Substitutions in a nanobody against a helix-turn-helix domain protein

The target is a helix-turn-helix domain protein from Cyanobacteriota: MGKAGKALKQVLETYSISQNKLAVTMGTGRPNVHRWVNEMTDPVADTLLEIRDALKKINPAAADEFIRLYLGDADHDE

The starting nanobody, numbered sequentially along its chain, is: EVQLLESGGGLVQPGGSLRLSCAASGRTFGIVAMAWFRQAPGKERELVSEINRRGKTVYADSVKGRFTISRDNSKNTLYLQMNSLKPEDTAVYYCNAEQRVGNREYDYWGQGTLVTVSS

All structures and binding effects described here are computed, not measured.

The first step is E98Q, in the binder's CDR3. E98 lies against target N32, R35 and T41, with a salt bridge to R35 and a hydrogen bond to T41. The substitution is predicted to weaken binding. Glutamine keeps the packing and hydrogen bond but loses the salt bridge, and binder D107 leaves target N32. Since the shape hardly changes, the missing charge is a likely cause. The starting design remains the running best.

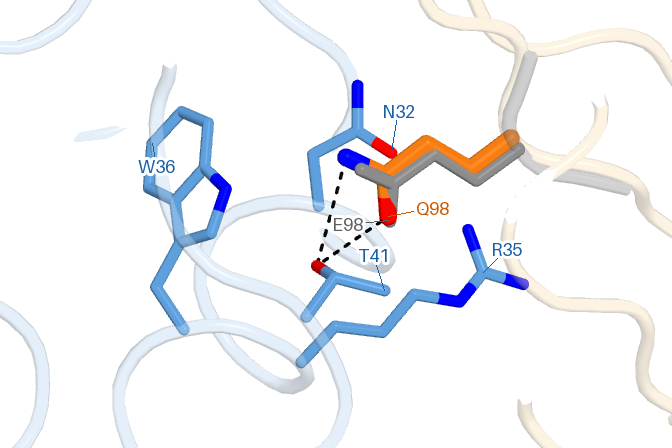
E98Q beside target N32, R35 and T41, with the old side chain gray, the new one orange and target residues blue. The close-ups each come from a single predicted structure, whose polar contacts are dashed; the description keeps to bonds found in a majority of the models.

Next comes E105N, also in CDR3. E105 touches target W36, P43, V44 and T47, hydrogen bonding to T47 and the V44 backbone. The modelled interaction gets stronger, and N105 joins the running best. Asparagine keeps those bonds, adds one to the target's D42 backbone, and bonds to T47 through its own backbone too. Nearby, binder N103 meets target A45 and switches to a backbone-to-backbone bond with D46. An amide can donate as well as accept hydrogen bonds, which probably suits this stretch of target backbone.

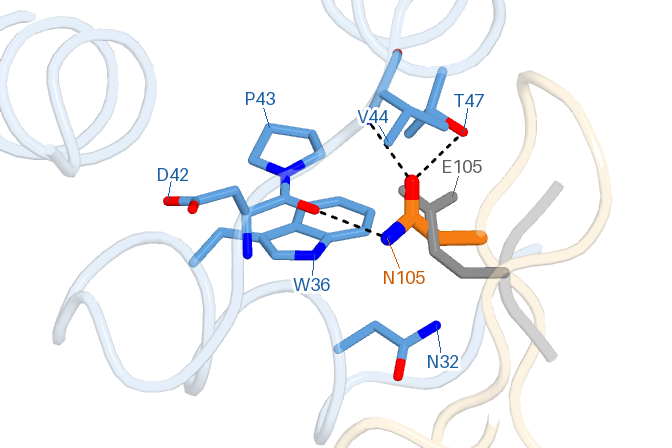
E105N among target W36, D42, P43, V44 and T47.

E50R changes the binder's CDR2 glutamate, which touches target M40 and forms a salt bridge with R35. This variant is predicted to bind far worse. No reliable bound arrangement emerges, plausibly because a positive charge now faces the positive R35.

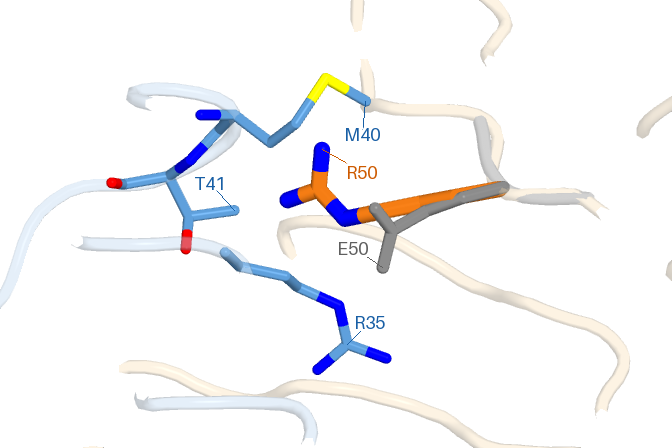
Binder E50R laid onto the earlier design's pose, near target R35 and M40.

E98A trims the binder glutamate that pairs with target R35 and, in the running best, hydrogen bonds to W36 and T41. The modelled interaction gets much weaker, and the nanobody cannot be placed with confidence. Alanine presumably offers too little for either packing or polar bonding.

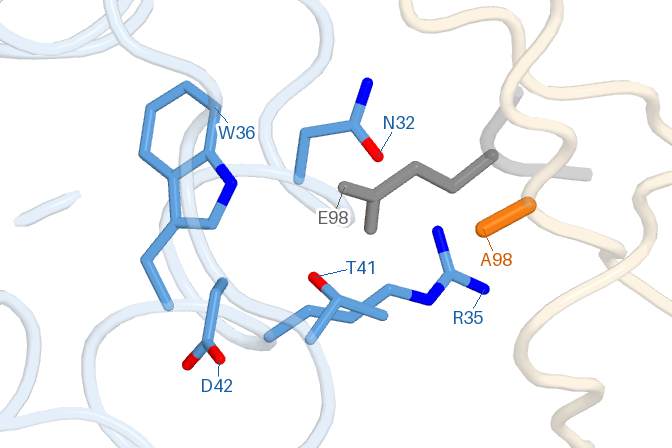
E98A near target N32, R35, W36 and T41.

The next step combines R100S and N105Y in CDR3. R100 rests on target V44, while N105 bonds to T47 and the backbone of D42 and V44. Together they are predicted to weaken binding greatly, leaving no dependable structure. Tyrosine may be too bulky here, but its effect cannot be separated from the loss of the arginine.

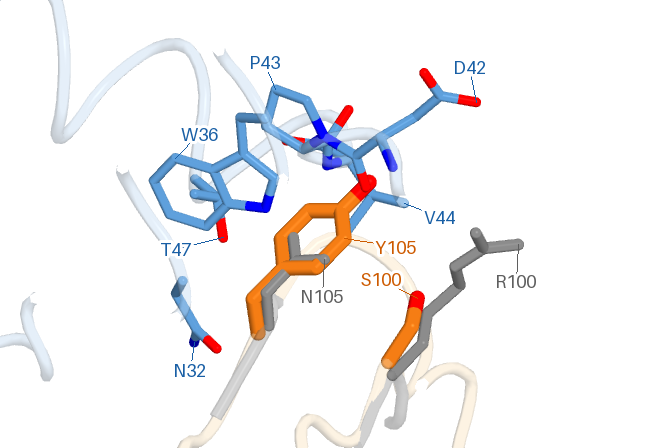
R100S and N105Y laid onto the earlier design's pose, near target W36, D42, V44 and T47.

E98F and D107V replace CDR3 acids with hydrophobic residues. E98 pairs with target R35, and D107 touches target N32 and bonds to the G29 backbone. The design is predicted to bind far worse, and its placement is uncertain. Stripping partners from a polar patch could explain this, though neither substitution is isolated.

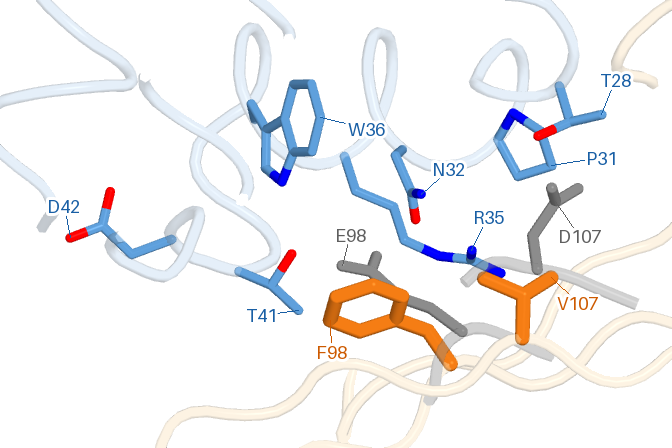
E98F and D107V near target P31, N32, R35 and T41.

E98H comes with R100N, altering the binder residues that meet target R35 and V44, respectively. The modelled interaction gets much weaker, with no trustworthy complex to inspect. Histidine is probably a poor stand-in for a flexible acid, although shortening residue 100 may also contribute.

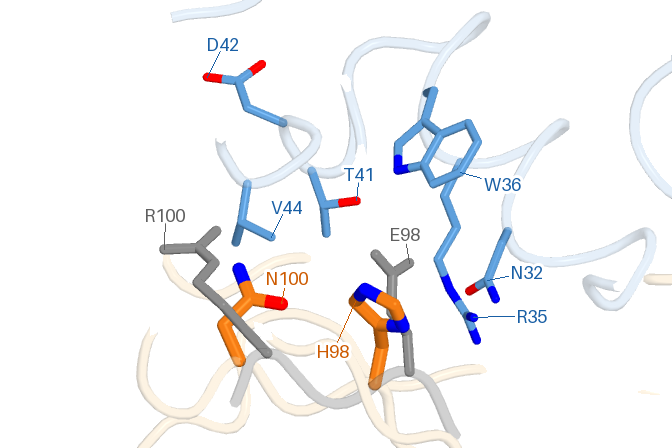
E98H and R100N near target R35, T41 and V44.

In CDR2, E50D and V58L come together. Binder E50 pairs with target R35, and both E50 and V58 touch target M40. The pair is predicted to strengthen binding and is carried forward alongside N105. Aspartate retains the salt bridge and packing despite being shorter, while leucine reaches target N38 as well as M40. The wider packing may supply the gain, but either substitution could be responsible.

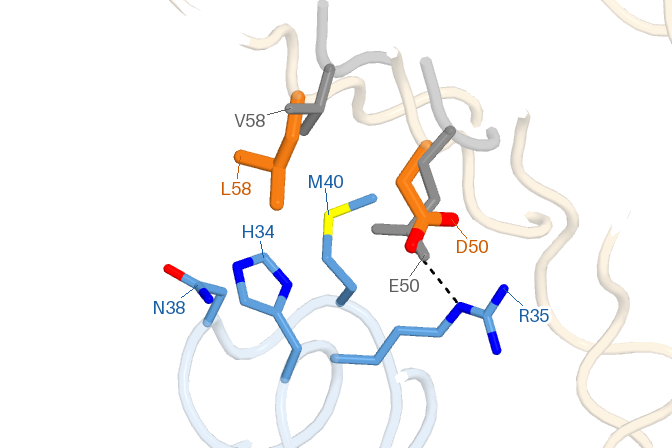
Binder E50D and V58L beside target R35, N38 and M40.

E98Q is now tried on this running best, where E98 still pairs with target R35 and bonds to W36 and T41. The variant is predicted to bind far worse. Glutamine holds the T41 bond but loses the salt bridge and the W36 bond. Binder R100 gains a bond to the target's D42 backbone, N103 reverts to its earlier contacts, and R104 loses its salt bridge to target E50. The glutamate may therefore help position the whole CDR3 loop.

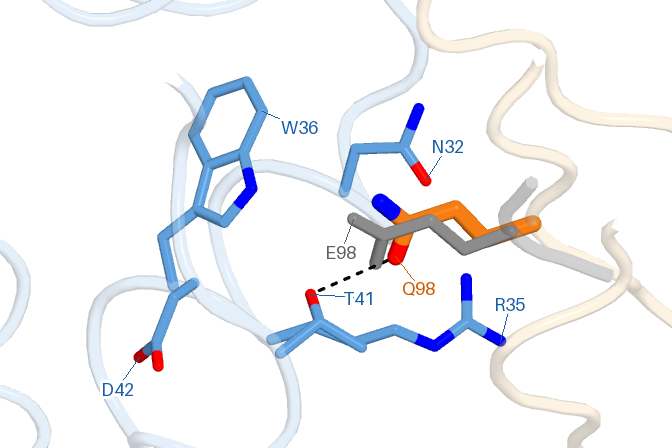
E98Q beside target N32, R35, W36, T41 and D42.

K56S and E98Y follow. K56, in CDR2, lies against target M40, and E98 sits among target N32, R35 and T41. The combination is predicted to weaken binding sharply and yields no convincing complex. Lost packing on M40 and crowding by the tyrosine are both possible causes.

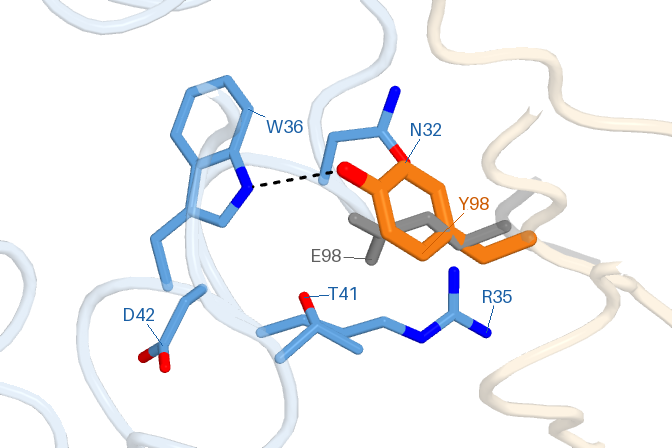
E98Y, from the paired substitution, near target R35, W36 and T41.

E98Y alone replaces the same partner of target R35 while leaving binder K56 intact. Again the modelled interaction gets much weaker and the binding position is unresolved. Tyrosine is thus sufficient for a large loss, probably because a big neutral ring fits this polar site badly. The effect of K56S alone remains unknown.

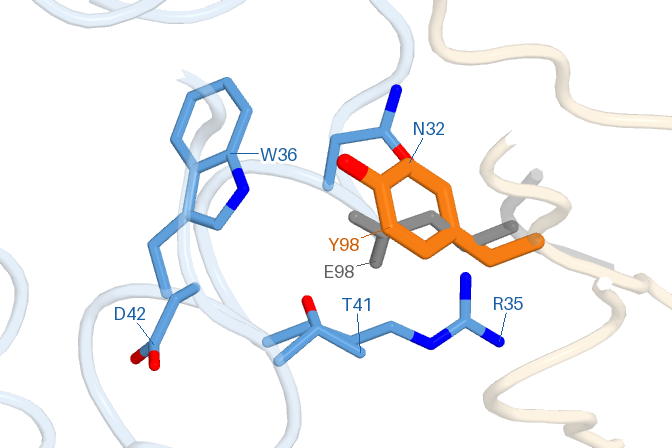
E98Y near target N32, R35, W36 and T41.

The next step pairs K56L with A97P. K56 contacts target M40, whereas A97, in CDR3, only grazes target R35. The result is predicted to bind far worse, with no well-defined complex. Proline might distort the backbone between binder N96 and E98, both partners of R35, but the leucine cannot be ruled out.

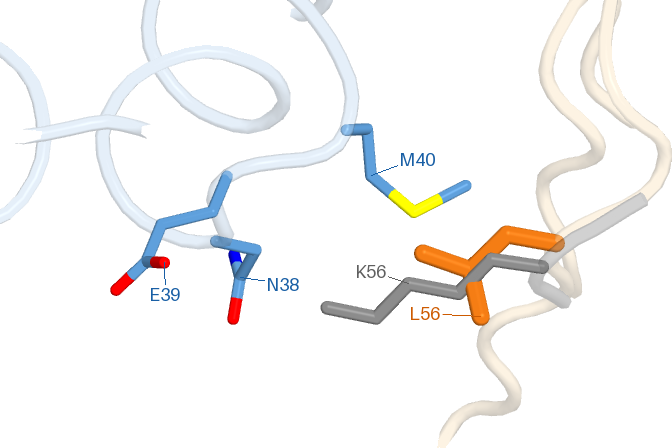
K56L near target N38, E39 and M40.

N105M replaces the binder amide that bonds to target T47 and the D42 and V44 backbone. The modelled interaction gets weaker. Methionine lies against W36, V44 and T47 without those hydrogen bonds, and binder N103 and Y106 lose backbone bonds to target D46 and N32, respectively. Hydrophobic contact apparently cannot replace the polar network.

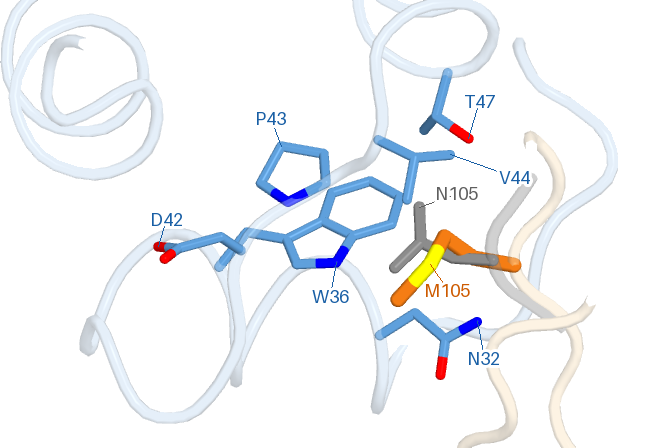
N105M among target W36, D42, V44 and T47.

L58W enlarges the CDR2 residue resting on target N38 and M40. It is predicted to weaken binding substantially. Tryptophan leaves both to touch and hydrogen bond with target H34, which binder L47 also meets. Meanwhile, binder N96 loses target P31, and E98 loses its N32 packing and W36 bond. The large ring seems to gain its contacts by shifting the rest of the interface.

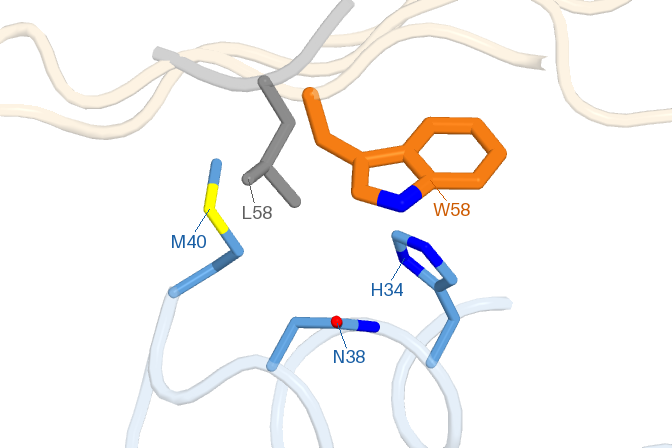
L58W beside target H34, N38 and M40.

D107E lengthens the CDR3 acid that touches target N32. This design is predicted to bind worse. Glutamate contacts target G29 and P31 in place of N32. With charge unchanged, the extra reach is the likely problem.

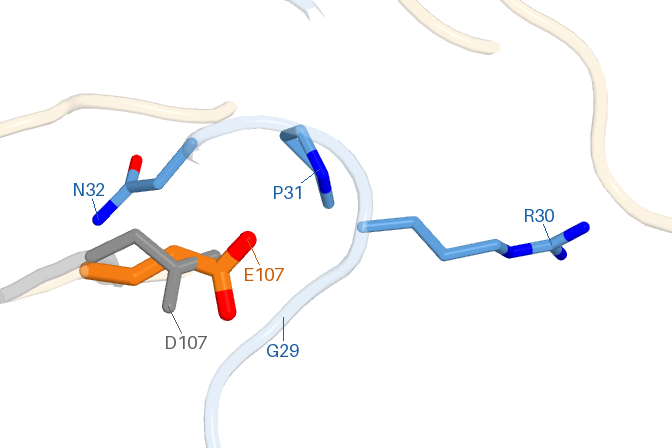
D107E near target G29, P31 and N32.

I51N and N105S are made together. I51, in CDR2, just brushes target M40, while N105 bonds to target D42, V44 and T47. The modelled interaction gets much weaker. N51 stays at the margin, S105 makes only glancing contacts, and binder N103 loses its backbone bond to target D46, although R100 gains a bond to target D42. Serine is probably too short for the network, but I51N could also disturb the nanobody's own packing.

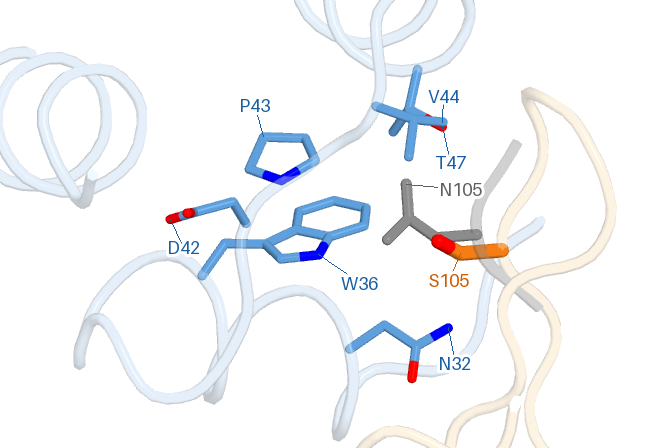
N105S among target N32, W36, D42, V44 and T47.

V32P changes a CDR1 residue lying against target T41. It is predicted to strengthen binding and enters the running best. Proline still touches T41, while binder E98 loses its salt bridge to target R35 and its bond to W36, and N103 leaves target A45. These contacts do not explain the gain. Proline may stiffen CDR1 in a useful shape, and the result suggests that the value of E98 goes beyond its salt bridge.

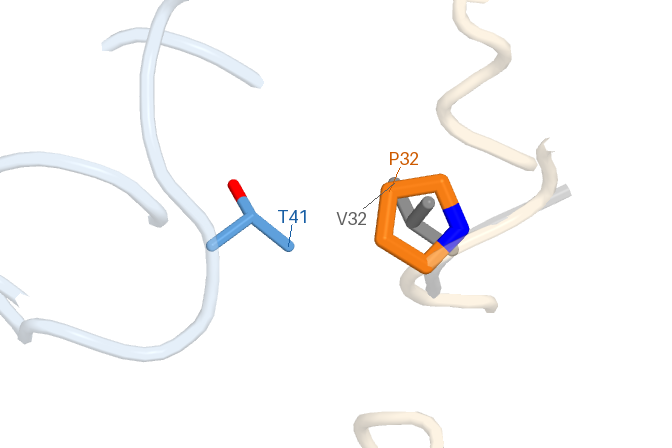
V32P beside target T41.

The best design overall carries V32P, E50D, V58L and E105N. It has a confidently modelled interface and is predicted to bind far better than the start: EVQLLESGGGLVQPGGSLRLSCAASGRTFGIPAMAWFRQAPGKERELVSDINRRGKTLYADSVKGRFTISRDNSKNTLYLQMNSLKPEDTAVYYCNAEQRVGNRNYDYWGQGTLVTVSS

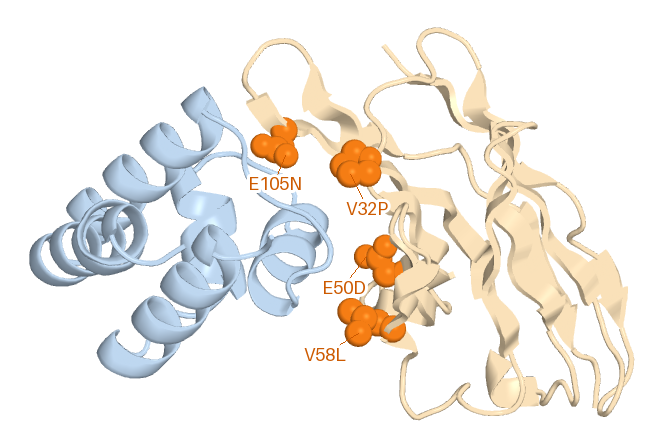
The whole final complex, with the target pale blue, the binder pale orange and side chains that differ from the start as orange spheres.

The predictions favor a binder that surrounds target R35 with acidic and polar side chains: an acid at binder position 50, asparagine at 96 and glutamate at 98. Every design replacing E98 is predicted to bind worse, even though its salt bridge is absent from the final model. At binder 105, asparagine is favored, apparently for its fit to target T47 and the D42 and V44 backbone. Around this polar centre, the predictions favor moderate packing, with leucine at 58 (tested together with D50) against target N38 and M40, and proline at 32 against target T41. Binder F37 and W109 cover target P31, and R104 pairs with target E50, though these positions, like 96, are never varied.

The same predictions argue against a positive charge at binder 50, tryptophan at 58, methionine at 105 and a longer acid at 107. Tyrosine or serine at 105 and proline at 97 are also suspect, but appear only in combinations. Across these steps, added bulk tends to be disfavored when it costs existing hydrogen bonds.